# Shaping an antibody Fv against a YPEB domain-containing protein

The surface this binder covers is a patch of helices and neighbouring loops, where charged and polar side chains mix with hydrophobic ones. It belongs to the peptidase propeptide and YPEB domain-containing protein from Gammaproteobacteria.

Target sequence: MKKLIAISCITGLTLTSASAFADNISTEKTTLLVEQGIIMPLETLEEKALAIKPGQITDRDLEQDDGRYEYELDIRQEDGRKWDITLDASSGEAIKIELDD

Starting Fv: VH: EVQLQQSGAELVKPGSSVKISCKTSGDTSTPYDINWVKQSHGKSLEWIGNILPFSGVARYNQKFKGKATLTVDKSSSTAYIQLNSLTSEDSAVYYCARAAWVPTGGGGWGFDYWGQGTTLTVSS VL: DIVMTQSPASLSASVGDTVTITCRASEFISIHLTWYQQKQGGSPQLLVYAASNLADAVPSRFSGSGSGTQFSLKINRLQPEDFGTYYCQHYNFLKSAFGGGTKLEIK

In silico complex, binder last:
């Protein structure tokens, strides 16, 4: 009885550590990252993306990938074309600019 | 190099409005915004607000809401401040400045380029 | 909202002196403090950003330090061209405040 419980606790700790990694960044963490100067304000990143591809931002997502913060934007142009733009959230540099047919 | 060129000095009567321009030229590859700063004679600098040069989204110091209106003409890379209902307390030098994001050292803002200033005199 | 308290308001010093100017924020601002120099008749010029990084072409006799709420600008071996007014500023895109300034005069 007691030995099985101890083994389950060790297994549970390992699983908990593995499940703590997530791609999505909460609003609260985003605010902290901007205040600490780790990333740019999201409005400034959106300004950059709209300068690259004018249109309507239809989706936006801040993610962490391999120790880097990335701001992903979908922009729909008046002609119906949709662009996927990914910016480095710390530098504002475009990582990806793709037409999404 | 970046340059900010402001419109010339203004002498105006109380109750009128004035519009001051700030044209940005040079390298704009770094994300930036345009800021407006007031300096009354013998006094410190006061931040009025900022504006994003492409989208035209503006933010204001609460003290200047209703007094100042920020706009941009992105086709000419020109930002504007309009000051309304002028009184002698509005007499000052008005600067535009670029706030650029510098990613080195963990990231941070700096007003790295300033216009030459526009002197506004409100006199009866 | 945020208040930047800069001291001293004025300072007299000789060429060759070392001086220190301080700036205190009324709330935590991490490293988001900037220093400017304004010479008489001119616009402010960037000296230090993010508390301790020298702007381009700024002499190494200038140094910034601090974080949180307490910040300093140090000028070693003052030169004739260093006399003028110095301002600290907090800016985070959403809001800003300047310190009251420190006028550095030749003794």
């Amino acid at each position: 009885m007691k030995k099985l419980i101890a083994i389950s606790c060790i297994t549970g700790l390992t699983l908990t550590s593995a499940s703590a990694f997530a791609d999505n960044i909460s609003t609260e963490k985003t605010t902290l990252l901007v205040e600490q100067g780790i990333i740019m304000p999201l409005e400034t990143l959106e300004e950059k993306a709209l300068a690259i591809k004018p249109g309507q931002i239809t989706d936006r997502d801040l993610e962490q990938d391999d120790g880097r913060y990335e701001y992903e934007l979908d922009i729909r142009q008046e002609d119906g074309r949709k662009w996927d733009i990914t910016l480095d959230a710390s530098s504002g540099e475009a990582i990806k600019i793709e037409l999404d047919d | 190099e970046v340059q900010l060129q402001q419109s010339g000095a203004e002498l105006v009567k109380p109750g009128s409005s004035v519009k001051i321009s700030c044209k940005t030229s040079g390298d704009t590859s770094t994300p930036y915004d345009i800021n407006w700063v007031k300096q009354s004679h013998g006094k410190s600098l006061e931040w009025i607000g900022n504006i994003l040069p492409f989208s035209g989204v503006a933010r204001y110091n609460q003290k200047f809401k209703g007094k100042a209106t920020l706009t941009v003409d992105k086709s000419s890379s020109t930002a504007y401040i309009q000051l309304n209902s002028l009184t002698s307390e509005d007499s000052a030098v008005y600067y535009c400045a670029r706030a650029a994001w510098v990613p080195t050292g963990g990231g941070g803002w700096g007003f790295d380029y300033w216009g030459q200033g526009t002197t506004l005199t409100v006199s009866s | 909202d945020i208040v930047m308290t800069q001291s001293p308001a004025s300072l007299s010093a000789s060429v060759g002196d070392t001086v220190t100017i301080t700036c205190r924020a009324s709330e935590f601002i991490s490293i988001h403090l900037t220093w400017y120099q304004q010479k008489q008749g001119g616009s402010p010029q960037l000296l230090v950003y993010a508390a301790s990084n020298l702007a381009d072409a700024v002499p190494s006799r200038f140094s910034g330090s601090g974080s949180g709420t307490q910040f300093s600008l140090k000028i070693n071996r003052l030169q004739p061209e260093d006399f003028g007014t110095y301002y600290c500023q907090h800016y985070n895109f959403l809001k800003s405040a300047f310190g009251g300034g420190t006028k550095l005069e030749i003794k």

The patch takes in much of the target from Leu32 to Pro54, plus loop residues Ser90 to Gly92. Binder residues carry a VH or VL label, and unlabelled residues are the target's. Numbering runs sequentially along each chain, without an antibody scheme. All structures here are predictions, and every binding outcome is computed from them rather than measured.

## 1. VL p.Ser30Tyr

The binder is modified through VL p.Ser30Tyr, and its predicted affinity for the target rises. The starting Fv cannot be placed reliably, so there are no earlier contacts to compare. The new CDR-L1 tyrosine lies against Glu35 and Gln36, plausibly offering a broad face that serine lacks. This candidate becomes the current lead.

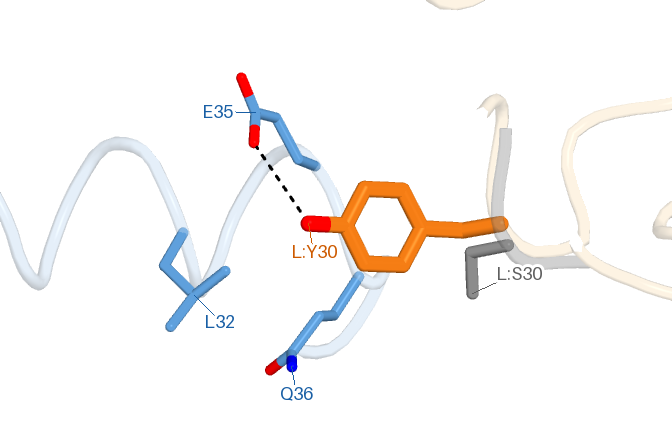
VL p.Ser30Tyr, with the old side chain in gray, the new one in orange, and target residues Leu32, Glu35 and Gln36 in blue. These views use one predicted model apiece and draw its polar contacts as dashes; the description keeps to bonds found in a majority of the models.

## 2. VH p.Phe54Tyr and VL p.Tyr30Arg

VH p.Phe54Tyr with VL p.Tyr30Arg, compared with the current lead, is predicted to reduce affinity. In the lead, VH Phe54 of CDR-H2 rests against Glu47, Leu50, Ala51 and Pro54, with a backbone hydrogen bond to Glu47. The candidate has no dependable pose. Either the added hydroxyl near hydrophobic residues or the loss of the VL ring could be responsible, and neither mutation is kept.

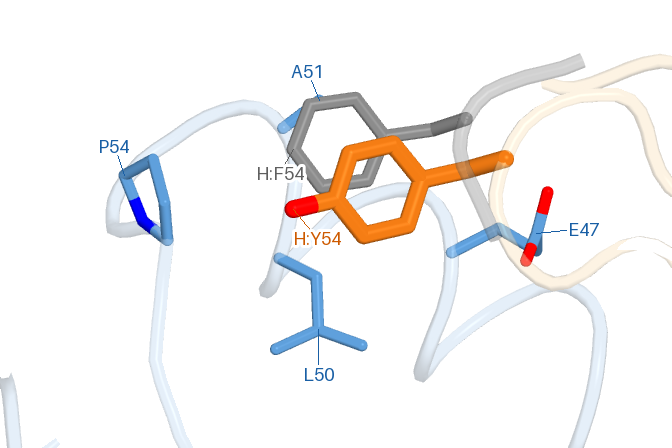
VH p.Phe54Tyr beside target Glu47, Leu50, Ala51 and Pro54.

## 3. VH p.Val57Lys

Next to the current lead, the VH p.Val57Lys variant is predicted to bind better. Valine at this CDR-H2 position makes no consistent contact, whereas lysine just reaches Glu43 and Glu46. With so little direct contact, attraction between opposite charges is the likeliest explanation. The mutation is carried forward.

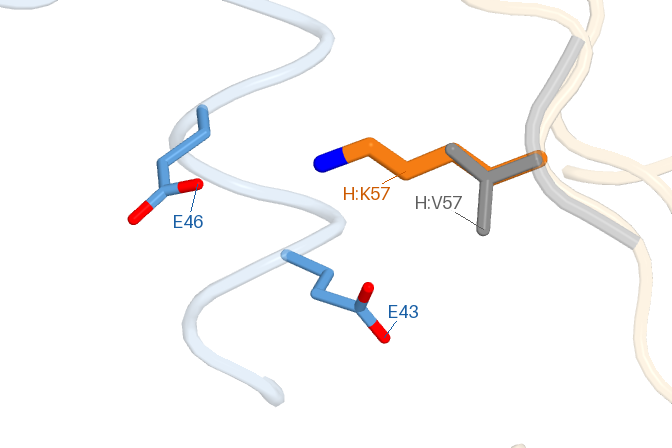
VH p.Val57Lys near target Glu43 and Glu46.

## 4. VH p.Gly107Ser

The change here is VH p.Gly107Ser, and computed affinity falls sharply. This CDR-H3 glycine only grazes Gly37, yet with serine the model finds no reliable placement. Glycine may permit a close approach or a backbone conformation that serine disfavors, so light contact need not mean spare room. Glycine stays.

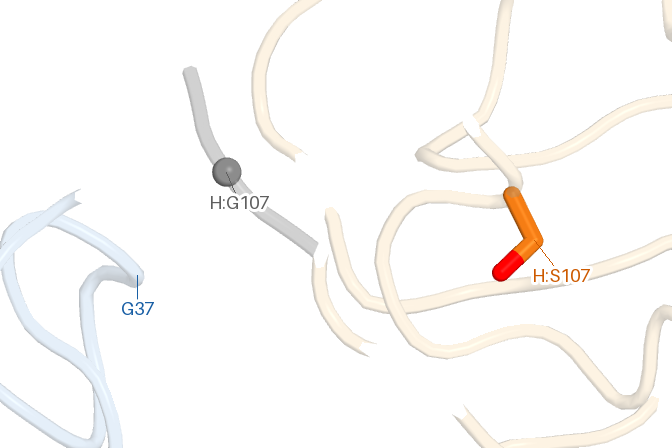
VH p.Gly107Ser near target Gly37, with the variant laid onto the earlier design's pose.

## 5. VH p.Arg59Tyr and VH p.Trp101Tyr

Together, VH p.Arg59Tyr and VH p.Trp101Tyr are predicted to reduce affinity greatly. In the current lead, VH Arg59 forms a salt bridge with Glu43, while VH Trp101 of CDR-H3 covers Gly37, Ile39 and Met40 and hydrogen-bonds to the Ser90 backbone. Tyrosine supplies neither arginine's charge nor tryptophan's breadth. No trustworthy pose emerges, the two effects cannot be separated, and both mutations are dropped.

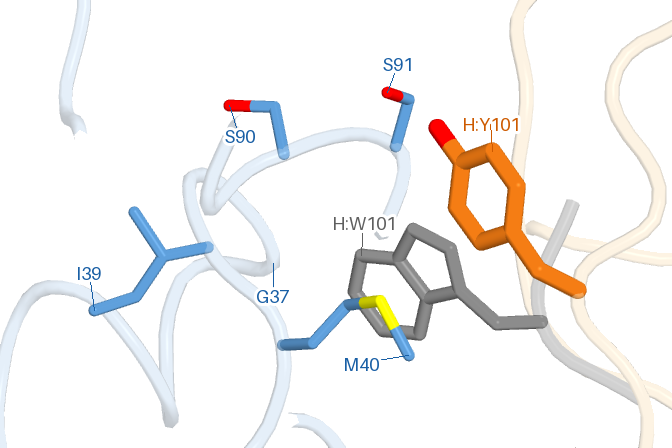
VH p.Trp101Tyr overlaid on the earlier pose, with target Gly37, Ile39, Met40, Ser90 and Ser91.

## 6. VL p.Tyr30Leu

Against the current lead, the VL p.Tyr30Leu variant is expected to bind far worse. Leucine still meets Gln36 but misses Glu35, and VL Phe93 also loses contact with Thr44. Hydrophobic bulk alone seems insufficient here, and the longer, flatter tyrosine may help seat the light chain. Tyrosine is retained.

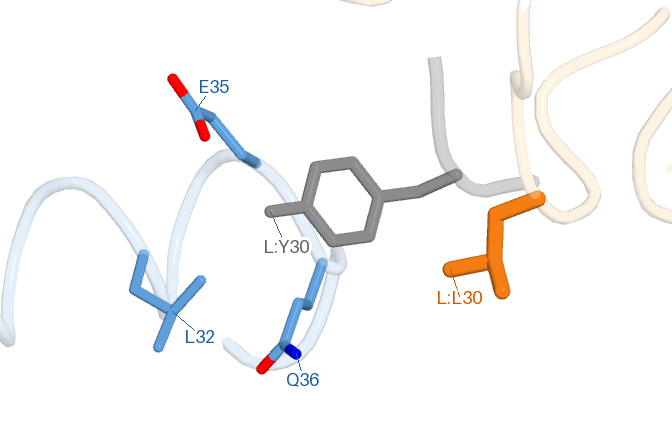
VL p.Tyr30Leu beside target Leu32, Glu35 and Gln36.

## 7. VH p.Trp109Ile

With VH p.Trp109Ile in CDR-H3, modelled affinity drops steeply. Tryptophan lies against Pro41 and Thr44, while the smaller isoleucine makes no lasting contact. The losses spread: VH Trp101 gives up its Gly37 contact and Ser90 hydrogen bond, and VL Phe93 leaves Glu43. The large ring probably supports the surrounding interface too, and it stays.

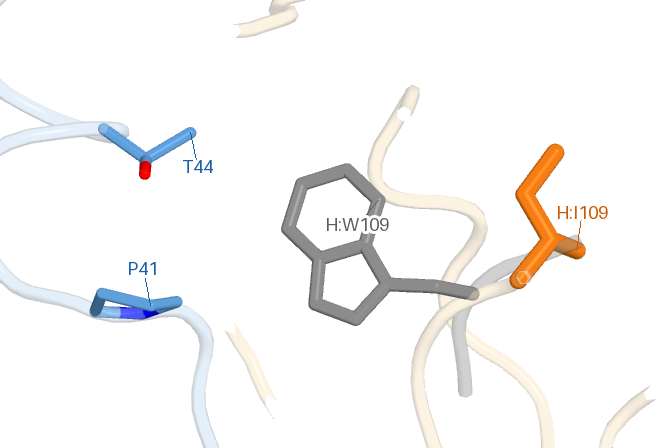
VH p.Trp109Ile with target Pro41 and Thr44.

## 8. VH p.Trp101Pro

VH p.Trp101Pro, relative to the current lead, is predicted to weaken binding severely. Proline has neither the aromatic surface that covers Gly37, Ile39 and Met40 nor a hydrogen-bond donor for Ser90, and it may also distort the loop. The candidate cannot be placed with confidence and is discarded. Made alone, this mutation points directly to the position's sensitivity.

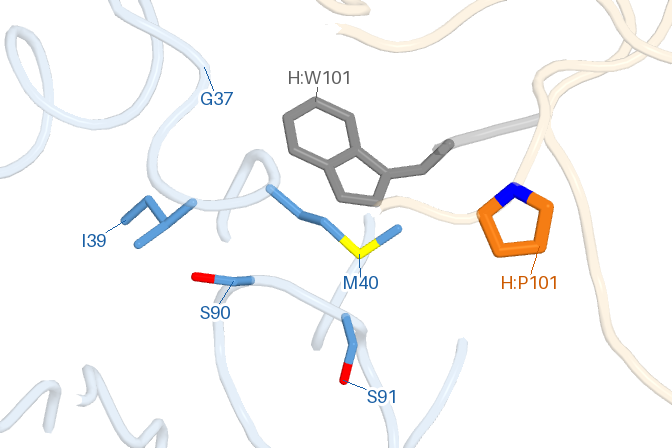
VH p.Trp101Pro with target Gly37, Ile39, Met40, Ser90 and Ser91.

## 9. VH p.Pro31Gln and VH p.Phe54Lys

Next to the current lead, the variant with VH p.Pro31Gln and VH p.Phe54Lys binds far worse in the prediction. VH Pro31 of CDR-H1 ordinarily meets Met40 and Lys48, and VH Phe54 covers Leu50, Ala51 and Pro54. Polar replacements may suit these largely nonpolar contacts poorly, but there is no reliable pose, and neither mutation can be singled out. The lead is unchanged.

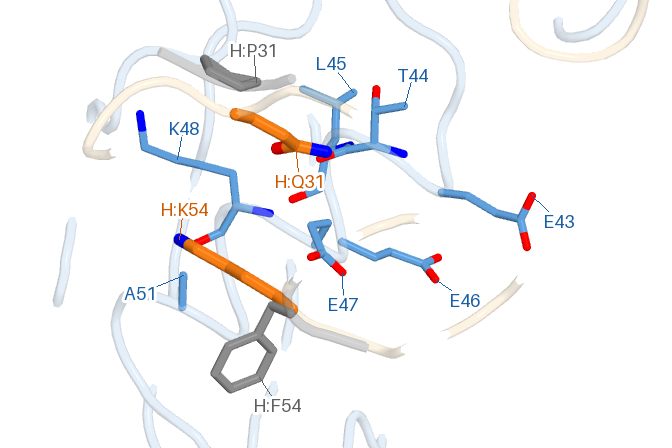
VH p.Phe54Lys and VH p.Pro31Gln overlaid on the earlier pose, with target Glu43 through Lys48 and Ala51.

## 10. VH p.Ser55His

CDR-H2 is altered through VH p.Ser55His, and predicted affinity falls. Serine makes side-chain and backbone hydrogen bonds to Glu47. Histidine keeps these, adds one to Glu46 and presses against both glutamates. However, VH Phe54 loses Pro54 and VL Phe93 loses Thr44, suggesting that the local gain costs fit elsewhere. Serine remains.

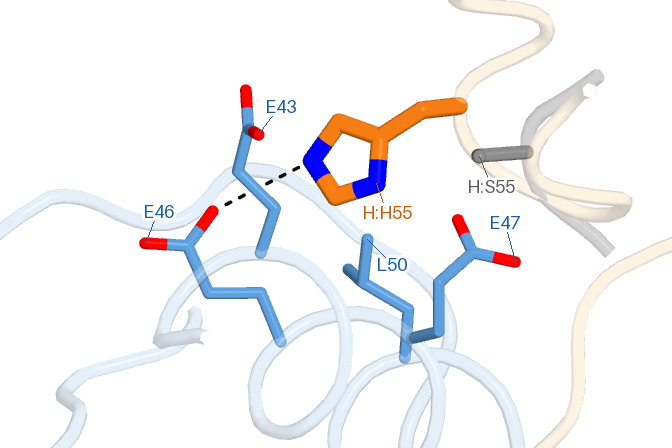
VH p.Ser55His among target Glu43, Glu46, Glu47 and Leu50.

## 11. VH p.Pro31Ile

VH p.Pro31Ile, compared with the current lead, is predicted to enhance affinity. Isoleucine preserves proline's contacts with Met40 and Lys48 and also reaches Thr44. Unlike the glutamine tried earlier in a pair, it keeps this position nonpolar, and its branched side chain probably fills the space better than proline. It joins the lead.

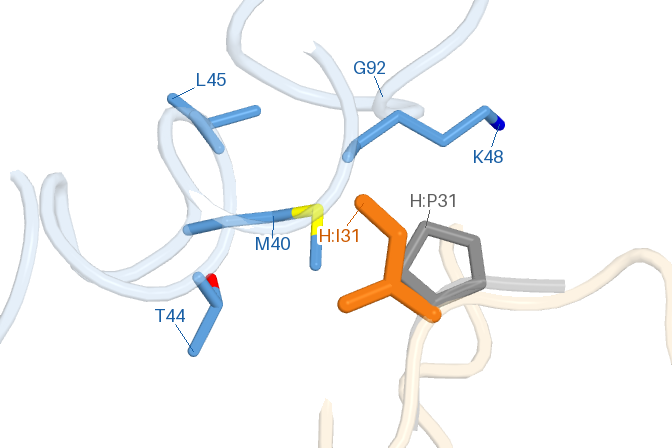
VH p.Pro31Ile with target Met40, Thr44, Leu45, Lys48 and Gly92.

## 12. VH p.Ser29Ala

Beside the current lead, the VH p.Ser29Ala variant is modelled as binding far worse. This CDR-H1 serine merely brushes Lys48, and alanine has no stable contact, which hardly explains so large an effect. The pose shifts, however. VH Ile31 gains a backbone hydrogen bond to Lys48, VH Leu52 meets Thr44 and VH Lys57 settles against Glu43, but VH Trp101 comes away from Gly37, Ile39 and Met40. The serine hydroxyl may help shape its loop, and the mutation is rejected.

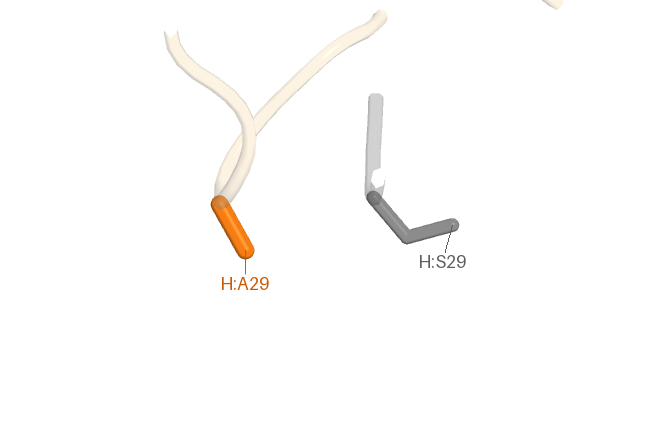
VH p.Ser29Ala, with the old binder laid onto the new pose and no target residue close enough to be drawn.

## 13. VH p.Gly106Gln and VL p.Leu94Tyr

The binder takes on VH p.Gly106Gln and VL p.Leu94Tyr, and its computed affinity rises. In CDR-H3, a glycine that skims Gln36 and Gly37 becomes a glutamine that hydrogen-bonds to the Gln36 backbone. In CDR-L3, a leucine without consistent contacts becomes a tyrosine that lies against Pro41 and Glu43 and hydrogen-bonds to the latter. Either or both could supply the gain, and both are kept.

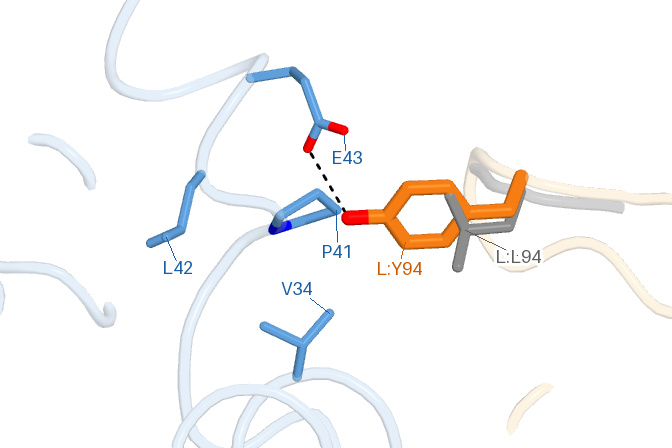
VL p.Leu94Tyr with target Val34, Pro41, Leu42 and Glu43.

## 14. VH p.Pro103Asn

VH p.Pro103Asn is predicted to roughly preserve the current lead's affinity. The CDR-H3 proline rests on Ser91, whereas asparagine hydrogen-bonds to the Ser90 backbone. One modest interaction appears to replace another, and the lead keeps proline.

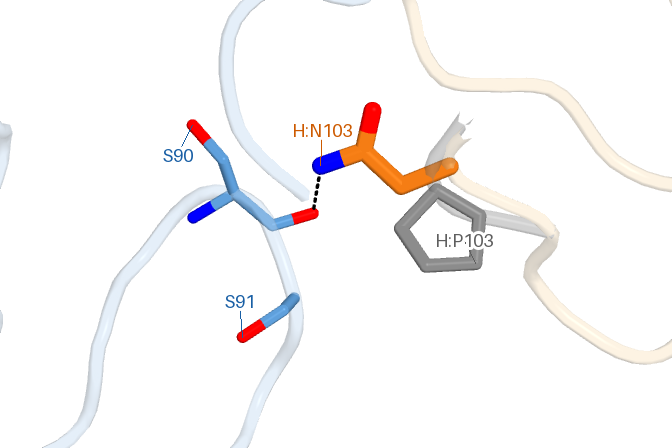
VH p.Pro103Asn beside target Ser90 and Ser91.

## 15. VL p.Phe93Tyr

Next to the current lead, the VL p.Phe93Tyr variant is expected to bind about equally well. Either ring at this CDR-L3 position contacts Pro41, Glu43 and Thr44, and the added hydroxyl finds no hydrogen-bond partner on the target. The shared ring seems to do the work, and phenylalanine stays.

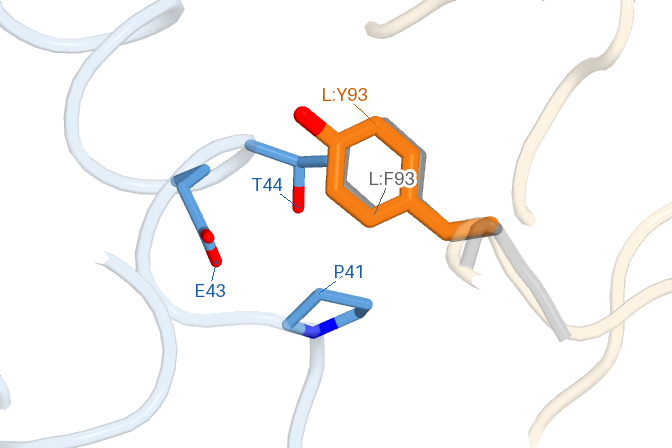
VL p.Phe93Tyr with target Pro41, Glu43 and Thr44.

## 16. VL p.Phe93Tyr and VL p.Lys95Arg

CDR-L3 is modified through VL p.Phe93Tyr and VL p.Lys95Arg, and predicted affinity holds about steady. The ring contacts are again unchanged, and neither lysine nor arginine engages the target consistently. Given the previous candidate, this charge-preserving swap looks neutral too. Neither mutation is adopted.

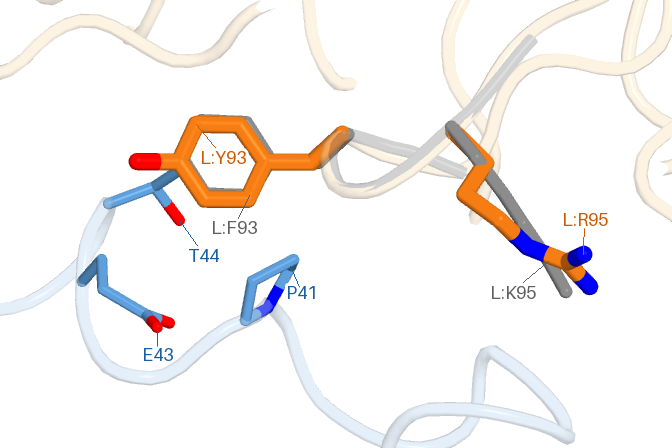
VL p.Phe93Tyr and VL p.Lys95Arg with target Pro41, Glu43 and Thr44.

## 17. VH p.Pro103His

VH p.Pro103His, compared with the current lead, is predicted to leave affinity much the same. Histidine touches Ser90 as well as Ser91, without evident benefit. Proline, asparagine and histidine all fare similarly, which suggests a tolerant position. Proline is retained.

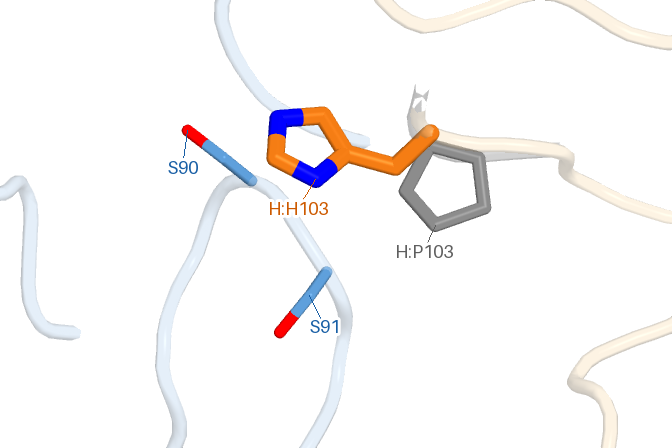
VH p.Pro103His beside target Ser90 and Ser91.

## What this target wants from a binder

The best design is candidate 13, predicted to bind far better than the starting Fv and with a confidently modelled interface. It carries VH p.Pro31Ile, VH p.Val57Lys, VH p.Gly106Gln, VL p.Ser30Tyr and VL p.Leu94Tyr.

Final Fv: VH: EVQLQQSGAELVKPGSSVKISCKTSGDTSTIYDINWVKQSHGKSLEWIGNILPFSGKARYNQKFKGKATLTVDKSSSTAYIQLNSLTSEDSAVYYCARAAWVPTGQGGWGFDYWGQGTTLTVSS VL: DIVMTQSPASLSASVGDTVTITCRASEFIYIHLTWYQQKQGGSPQLLVYAASNLADAVPSRFSGSGSGTQFSLKINRLQPEDFGTYYCQHYNFYKSAFGGGTKLEIK

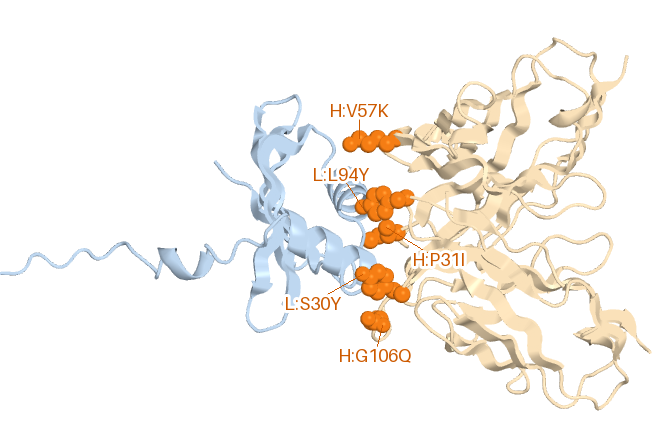
The whole final complex, with the target in pale blue, the binder in pale orange and side chains that differ from the start as orange spheres.

The predictions favor an interface built on aromatic rings: VH Trp101 over Gly37, Ile39 and Met40, VH Trp109 on Pro41 and Thr44, and VL Tyr30 against Glu35 and Gln36. VL Phe93 and VL Tyr94 add rings around Pro41, and VH Phe54 covers Leu50, Ala51 and Pro54, although it is tested only in paired mutations. A branched nonpolar side chain suits VH position 31, which in the final model contacts Met40, Lys48 and Gly92.

Around these, the models favor positive charge and hydrogen-bond donors facing the target's glutamates. VH Arg59 pairs with Glu43, VH Lys57 adds charge nearby, and the small VH Ser55 bonds to Glu47. VL Tyr30 and VL Tyr94 bond to Glu35 and Glu43, respectively. The target's backbone offers further partners, at Glu35 for VL His32, Gln36 for VH Gln106 and Gly37 for VH Gly107.

VH position 103 tolerates some variety, and VL position 93 accepts either ring tried. The predictions argue against shrinking the two contacting tryptophans or VL Tyr30, enlarging VH Gly107 or VH Ser55, and removing the hydroxyl of VH Ser29. They favor added contacts that leave the existing aromatic packing in place.